Q: A lysine on one target helix meets an aspartate, two aromatic rings and a loop backbone of the antibody. The target is the globin domain of Ascaris suum extracellular globin: CMKSLEHAKVDTSNEARQDGIDLYKHMFENYPPLRKYFKNREEYTAEDVQNDPFFAKQGQKILLACHVLCATYDDRETFNAYTRELLDRHARDHVHMPPEVWTDFWKLFEEYLGKKTTLDEPTKQAWHEIGREFAKEINKHGR

The starting Fv is: VH: QVQLVQSGAEVKKPGASVKVSCKASGYSLTDGAIHWVRQAPGQGLEWMGYIDAGYDAIKYNEKFRGKATMTSDTSASTAYMELSSLRSDDTAVYYCARSEFSLSPLDYWGQGTTVTVSS VL: DIVMTQSPSTLSASVGDRVTITCKASQDIFIALAWYQQKPGKAPKLLISDASTLQSGVPSRFSGSGSGTEFTLTISSLQPDDFATYFCQQYLYFPLTFGQGTKLEIK

A model of the two together, with the target as the first chain:
């Protein structure tokens, strides 16, 4: 799964920043109901997403989080602790997302990654397994 | 082409159980959720819950928790719904239907399975 | 639970008529609203998603509009094949809920 992340580049370069923005453009274009969780931005077009610095920052955070989840997957205690920190961080920021919304975001990430590169079957399965374990921990602590 | 094919009609007595199957083809069962929807005779549609085999997630409408049990077998590309302790008011057509995401419409439907509960 | 209320419950119309069916949600559901057509003895068929997006293969005489709490399905020129029951359904909050249905009958 680390090789898959090479195509989504996780750093501060303009190319890496654009990868994070493109993830959110994919979401806003292909899954309109999720826009509900972006208060005052629910009607954004892809151009609006491109031009709002919020999405550049959020995109980098999401890609970094995916990288950390992938890197810690074999250390279940660390993986679960990081997952809980993500949940706690959102709760502290008054962003409450039900477990099914977290799963939908993960599905969108998988779709986005598939657009950026051709994933072989073992790599697809690895990302699915990461998402499955992430969803289990979210469901246990769902607030 | 996506297709959902359900098991045939069932006639049961009160107190029995029934297991309805929903076989998916044209896509992987792990690439979406299978929902179960009930329609009693002459009535509207009622969502019972879903199972997402790709993420091992199940969500029940609380009205049906304890009455319905949803499972899947990805190697057989089949989802199942079991109804327990059947009563006459469980008589209905039961549909399976697919969604791509949890917050998306039901884009493909099975043909329905009629379950009749009579003494 | 979000209550979806359709009006009218029954609508009588003639071929060629323009008909409008209304669906109201008890809470703001943004645009997460689908319309289904169901004929007797058949499974429902998805017509419109996201309040206004027409599904592939659905005739252009069908259209949907609305957001928030009020939504409409319009058939611009009714055809014999359109006599059926229509359901709206919200998918923003669980449990998913349907309207009670609108039966469109030949006059």
């Amino acid at each position: 799964c680390m090789k898959s992340l090479e195509h989504a580049k996780v750093d501060t370069s303009n190319e890496a920043r654009q990868d994070g923005i493109d993830l959110y453009k994919h979401m806003f274009e292909n899954y309109p109901p999720l826009r509900k969780y972006f208060k005052n931005r629910e009607e954004y077009t892809a151009e609006d997403v491109q031009n709002d610095p919020f999405f550049a920052k959020q995109g980098q955070k999401i890609l970094l989080a995916c990288h950390v989840l992938c890197a810690t997957y074999d250390d279940r205690e660390t993986f679960n602790a990081y997952t809980r920190e993500l949940l706690d961080r959102h709760a502290r920021d008054h962003v409450h997302m039900p477990p099914e919304v977290w799963t939908d975001f993960w599905k969108l990430f998988e779709e986005y990654l598939g657009k950026k590169t051709t994933l072989d079957e073992p790599t697809k399965q690895a990302w699915h397994e990461i998402g499955r374990e992430f969803a289990k921990e979210i469901n246990k602590h769902g607030r | 082409q996506v297709q959902l094919v359900q098991s045939g009609a069932e006639v049961k007595k009160p107190g029995a159980s029934v297991k309805v199957s929903c076989k998916a083809s044209g896509y992987s069962l792990t690439d979406g959720a299978i929902h179960w929807v009930r329609q009693a005779p002459g009535q509207g549609l009622e969502w019972m819950g879903y199972i997402d085999a790709g993420y091992d997630a199940i969500k029940y409408n609380e009205k049906f928790r304890g009455k319905a049990t949803m499972t899947s077998d990805t190697s057989a590309s089949t989802a199942y719904m079991e109804l327990s302790s059947l009563r006459s008011d469980d008589t209905a057509v039961y549909y399976c239907a697919r969604s791509e995401f949890s917050l998306s419409p039901l884009d493909y439907w099975g043909q329905g399975t009629t379950v009749t509960v009579s003494s | 639970d979000i209550v979806m209320t359709q009006s009218p419950s029954t609508l009588s119309a003639s071929v060629g008529d323009r008909v409008t069916i209304t669906c109201k949600a008890s809470q703001d559901i943004f645009i997460a609203l689908a319309w289904y057509q169901q004929k007797p003895g058949k499974a429902p068929k998805l017509l419109i998603s996201d309040a206004s997006t027409l599904q592939s293969g659905v005739p252009s005489r069908f259209s949907g509009s609305g957001s928030g709490t009020e939504f409409t399905l319009t058939i611009s020129s009714l055809q014999p094949d359109d006599f059926a029951t229509y359901f709206c359904q919200q998918y923003l909050y669980f449990p998913l809920t349907f309207g009670q249905g609108t039966k469109l009958e030949i006059k």

How should I read its mutants?

A: Every structure and binding effect here is inferred by computation, not observed. Antibody residues carry HC or LC for heavy or light chain, and unlabelled residues are the target's. Numbering runs sequentially along each chain, making that lysine K107.

Q: What do HC A33→V and HC F101→Y do?

A: The alanine has no steady contact, while the phenylalanine lies against Y31, D104, K107, L108 and E111. The pair is expected to enhance affinity and becomes the running best. Valine grazes K107, and tyrosine keeps most of the packing while hydrogen bonding to E111. That bond may help, though neither mutation is isolated.

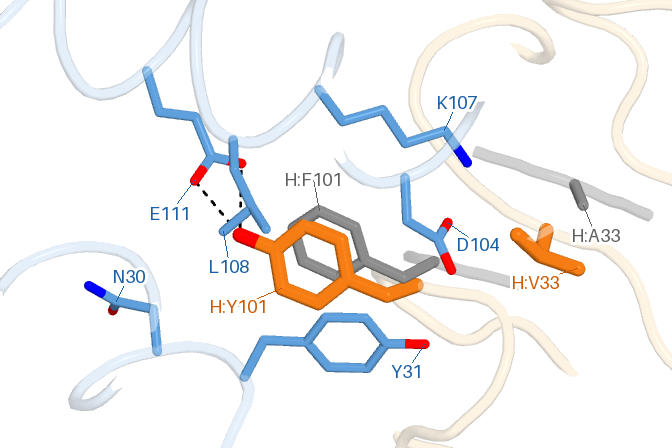
HC F101→Y and HC A33→V near Y31, K107 and E111, with old side chains gray, new ones orange and target residues blue. Dashes in these pictures mark polar contacts in a single prediction; only those that persist from model to model count as bonds in the text.

Q: And HC L103→D with LC F30→I?

A: The leucine touches Y31 and P33; the phenylalanine touches P32, R35, E42 and E43. Computed binding goes down, so neither is kept. Isoleucine rests on R35, K36 and E42. Aspartate hydrogen bonds to Y31 but sits near D104, which may repel it.

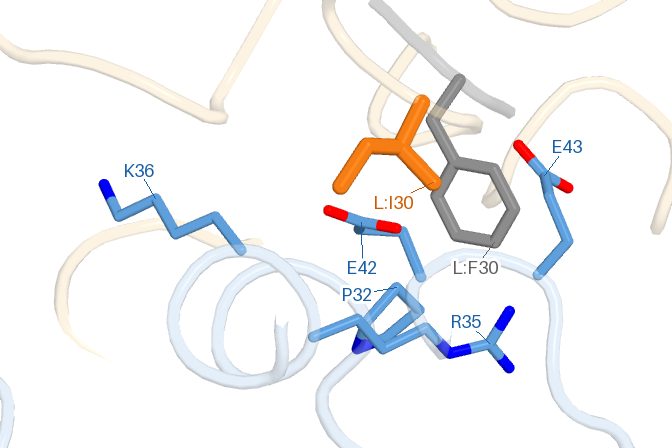
LC F30→I beside R35, K36 and E42.

Q: What about HC D52→Y with HC L103→M?

A: The aspartate pairs with K107 but lies near acidic D104, and the leucine touches Y31 and P33. This mutant is predicted to boost binding slightly and becomes the running best. Tyrosine packs against T103, D104 and K107 and hydrogen bonds to D104, while methionine reaches Y31 and V101. Relieved repulsion may contribute.

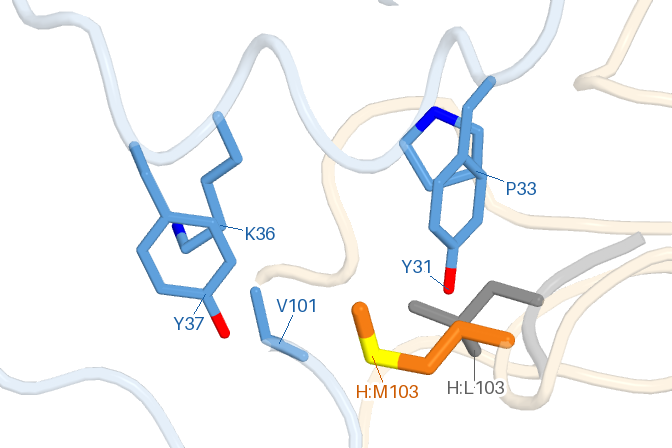
HC L103→M near Y31, P33 and V101.

Q: How do HC Y50→A and HC Y55→N fare?

A: HC Y50 only brushes target E100. HC Y55 spreads across T103, W106, K107, H128, G131 and R132 and hydrogen bonds to E110. The mutant is probably less likely to bind, by the model, and is dropped. The antibody sits differently, with asparagine grazing A81 and R84 and alanine making no steady contact. The lost rings may have anchored the original placement.

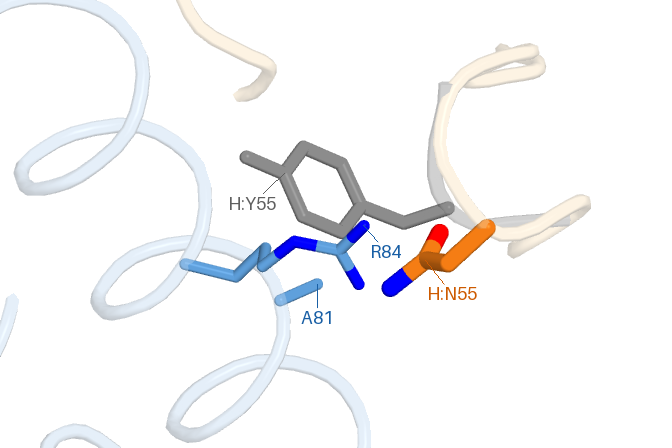
HC Y55→N near A81 and R84, with the old binder overlaid on the new pose.

Q: And HC S102→P with LC F30→I?

A: The serine hydrogen bonds to D104 through both backbone and side chain; the phenylalanine covers P33, R35, K36 and E42. Computed binding goes down sharply, and the running best stands. No reliable placement emerges. Proline lacks both the hydroxyl and the backbone NH, which could undo the hold on D104.

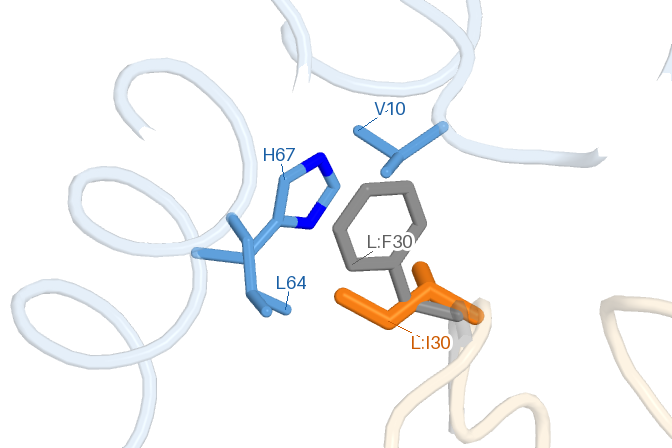
LC F30→I near V10, L64 and H67, with the old binder overlaid on the new pose.

Q: What of HC S102→Q with LC F94→L?

A: The serine holds D104, and the phenylalanine leans on target E100. These mutations are expected to reduce affinity greatly and are discarded. The complex is too uncertain for contacts to explain why.

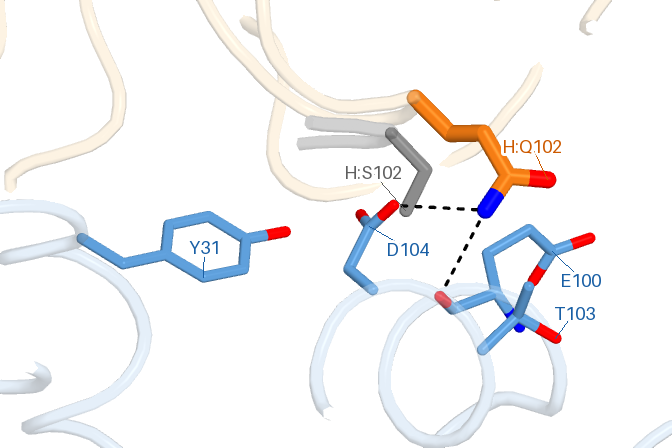
HC S102→Q near target E100, T103 and D104.

Q: What happens with HC M103→L and LC F94→A?

A: The methionine touches Y31 and V101, the phenylalanine target E100. Computed binding goes up, giving a new running best. The restored leucine packs against target E100 and bonds to D104 through its backbone, while alanine hardly reaches target E100. HC S102 gains a hydrogen bond to that glutamate's backbone. Removing the ring may let the HC loop settle, though the two effects cannot be separated.

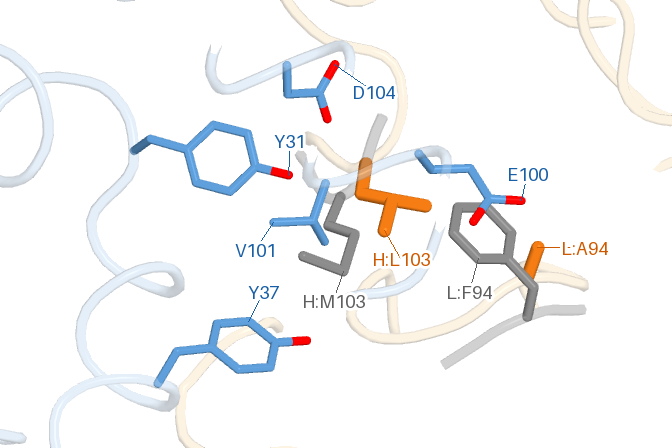
HC M103→L and LC F94→A near target Y31, E100 and D104.

Q: And HC G54→K with LC L92→W?

A: The glycine's backbone bonds to H128, and the leucine rests on K36. By the model, this mutant is far less likely to bind, so it is set aside. It finds no dependable pose. Both mutations add bulk, making crowding a possible cause.

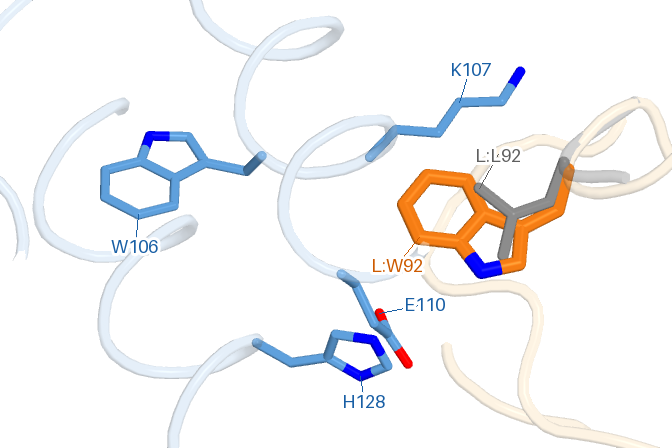
LC L92→W near W106, K107, E110 and H128, with the old binder overlaid on the new pose.

Q: How about HC S28→T with HC S102→Q?

A: HC S28 has no lasting contact; HC S102 bonds to D104 and the backbone of target E100. The pair is predicted to diminish binding greatly and is dropped. Threonine also stays clear of the target. Glutamine packs against target E100, T103 and D104 but retains only the backbone bond to D104, suggesting that extra packing cannot replace serine's bonds.

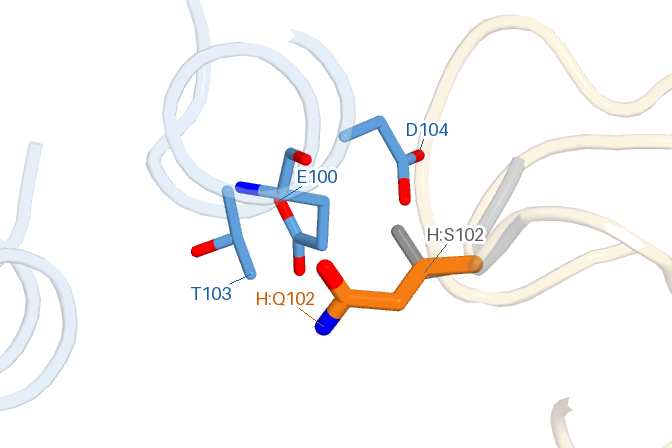
HC S102→Q beside target E100, T103 and D104.

Q: What follows from the reversions HC Y52→D and HC Y101→F?

A: HC Y52 now touches only T103, while HC Y101 lies among Y31, K107 and L108 and bonds to E111. Computed binding is about level, and the running best stays. Aspartate regains its K107 salt bridge; phenylalanine keeps the packing without the hydrogen bond. The changes may offset each other, or both may matter little.

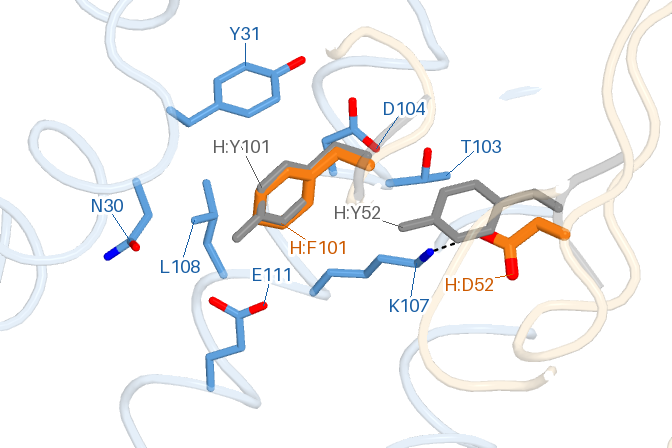
HC Y101→F and HC Y52→D near T103, K107 and E111.

Q: And HC Y55→Q with HC K59→H?

A: The tyrosine covers the patch around W106 and H128, and the lysine forms a salt bridge with target E100. This mutant is expected to reduce affinity and is not kept. Glutamine touches only T103, and histidine hydrogen bonds to target E100. Lost aromatic packing, lost charge pairing or both could be responsible.

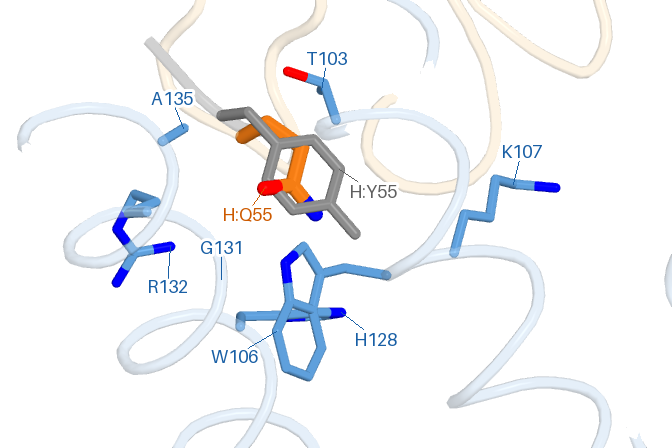
HC Y55→Q near T103, W106, H128 and R132.

Q: What do HC Y52→D and HC E100→V do?

A: The tyrosine touches T103. HC E100 holds K107 by a salt bridge and a backbone bond, but lies near E111. Predicted binding barely moves, leaving the running best in place. Valine skims K107 and E111 while aspartate pairs with K107, so one acid may substitute for the other.

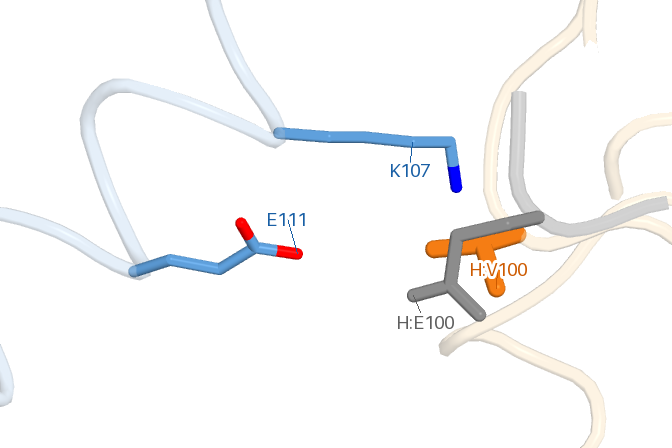
HC E100→V beside K107 and E111.

Q: And HC S102→R with LC L92→W?

A: The serine bonds to target E100 and D104, and the leucine touches K36. Computed binding goes down steeply, so both mutations are discarded. Yet arginine forms a salt bridge with D104, and tryptophan covers P33 and K36. These contacts do not explain the loss, though bulk may strain the fit.

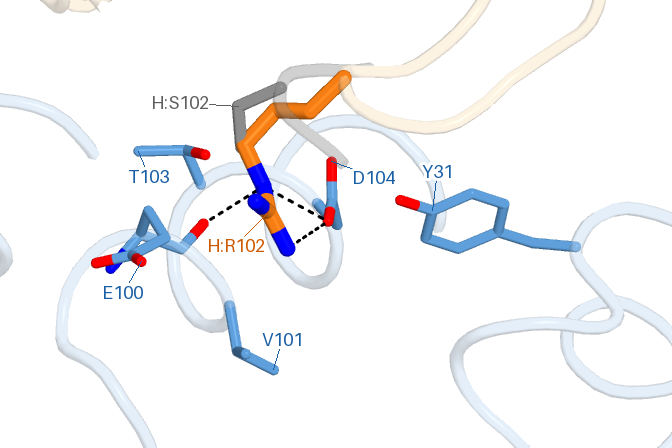
HC S102→R near target E100, T103 and D104.

Q: What about HC Y55→L with HC S102→V?

A: The tyrosine spans the W106 patch and bonds to E110, while the serine grips D104. The pair is predicted to diminish binding severely and is dropped. The antibody moves, placing leucine on A81 and R84 and valine on T78 and Y82. Presumably these nonpolar side chains cannot sustain the original arrangement.

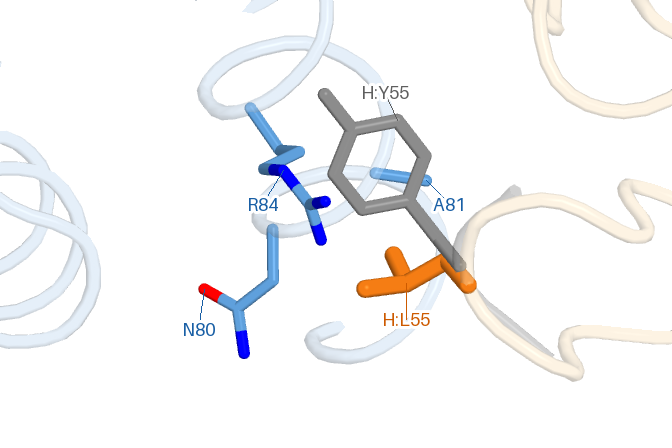
HC Y55→L near N80, A81 and R84, with the old binder overlaid on the new pose.

Q: Which design is best overall?

A: The one carrying HC A33→V, HC D52→Y, HC F101→Y and LC F94→A: VH: QVQLVQSGAEVKKPGASVKVSCKASGYSLTDGVIHWVRQAPGQGLEWMGYIYAGYDAIKYNEKFRGKATMTSDTSASTAYMELSSLRSDDTAVYYCARSEYSLSPLDYWGQGTTVTVSS VL: DIVMTQSPSTLSASVGDRVTITCKASQDIFIALAWYQQKPGKAPKLLISDASTLQSGVPSRFSGSGSGTEFTLTISSLQPDDFATYFCQQYLYAPLTFGQGTKLEIK

By the model, it is far more likely to bind than the start, with moderate confidence in its interface.

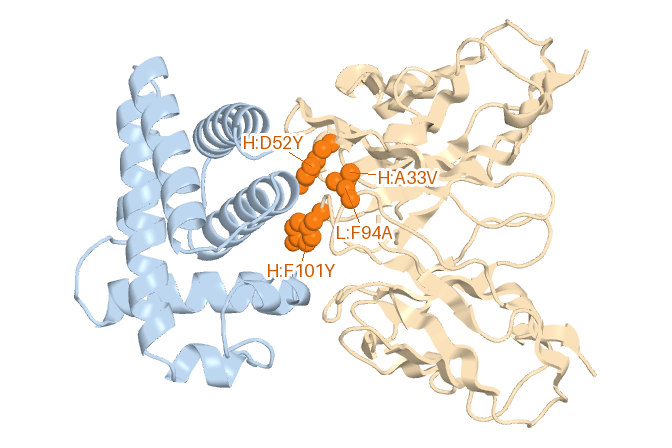
The final complex, with the target pale blue, the binder pale orange and side chains differing from the start as orange spheres.

Q: What does this target want from a binder?

A: The predictions favor aromatic rings on two patches: tyrosine at HC 55, against W106 and H128 and bonded to E110, and tyrosine or phenylalanine at HC 101, against Y31 and L108. They favor a small serine at HC 102 for D104, since every mutant replacing it fares far worse, although each carries a second mutation.

Charges pair up around these positions: an acid at HC 52 or HC 100 for K107, HC D56 for R132, and HC K59 for target E100. Nonpolar LC F30, LC I31 and LC L92 cover the stretch from P32 to K36, while LC 94 can be small.

With the same caution about paired mutations, the predictions argue against an acid at HC 103, added bulk at HC 54 and LC 92, and losing either the HC 55 ring or the HC 102 serine.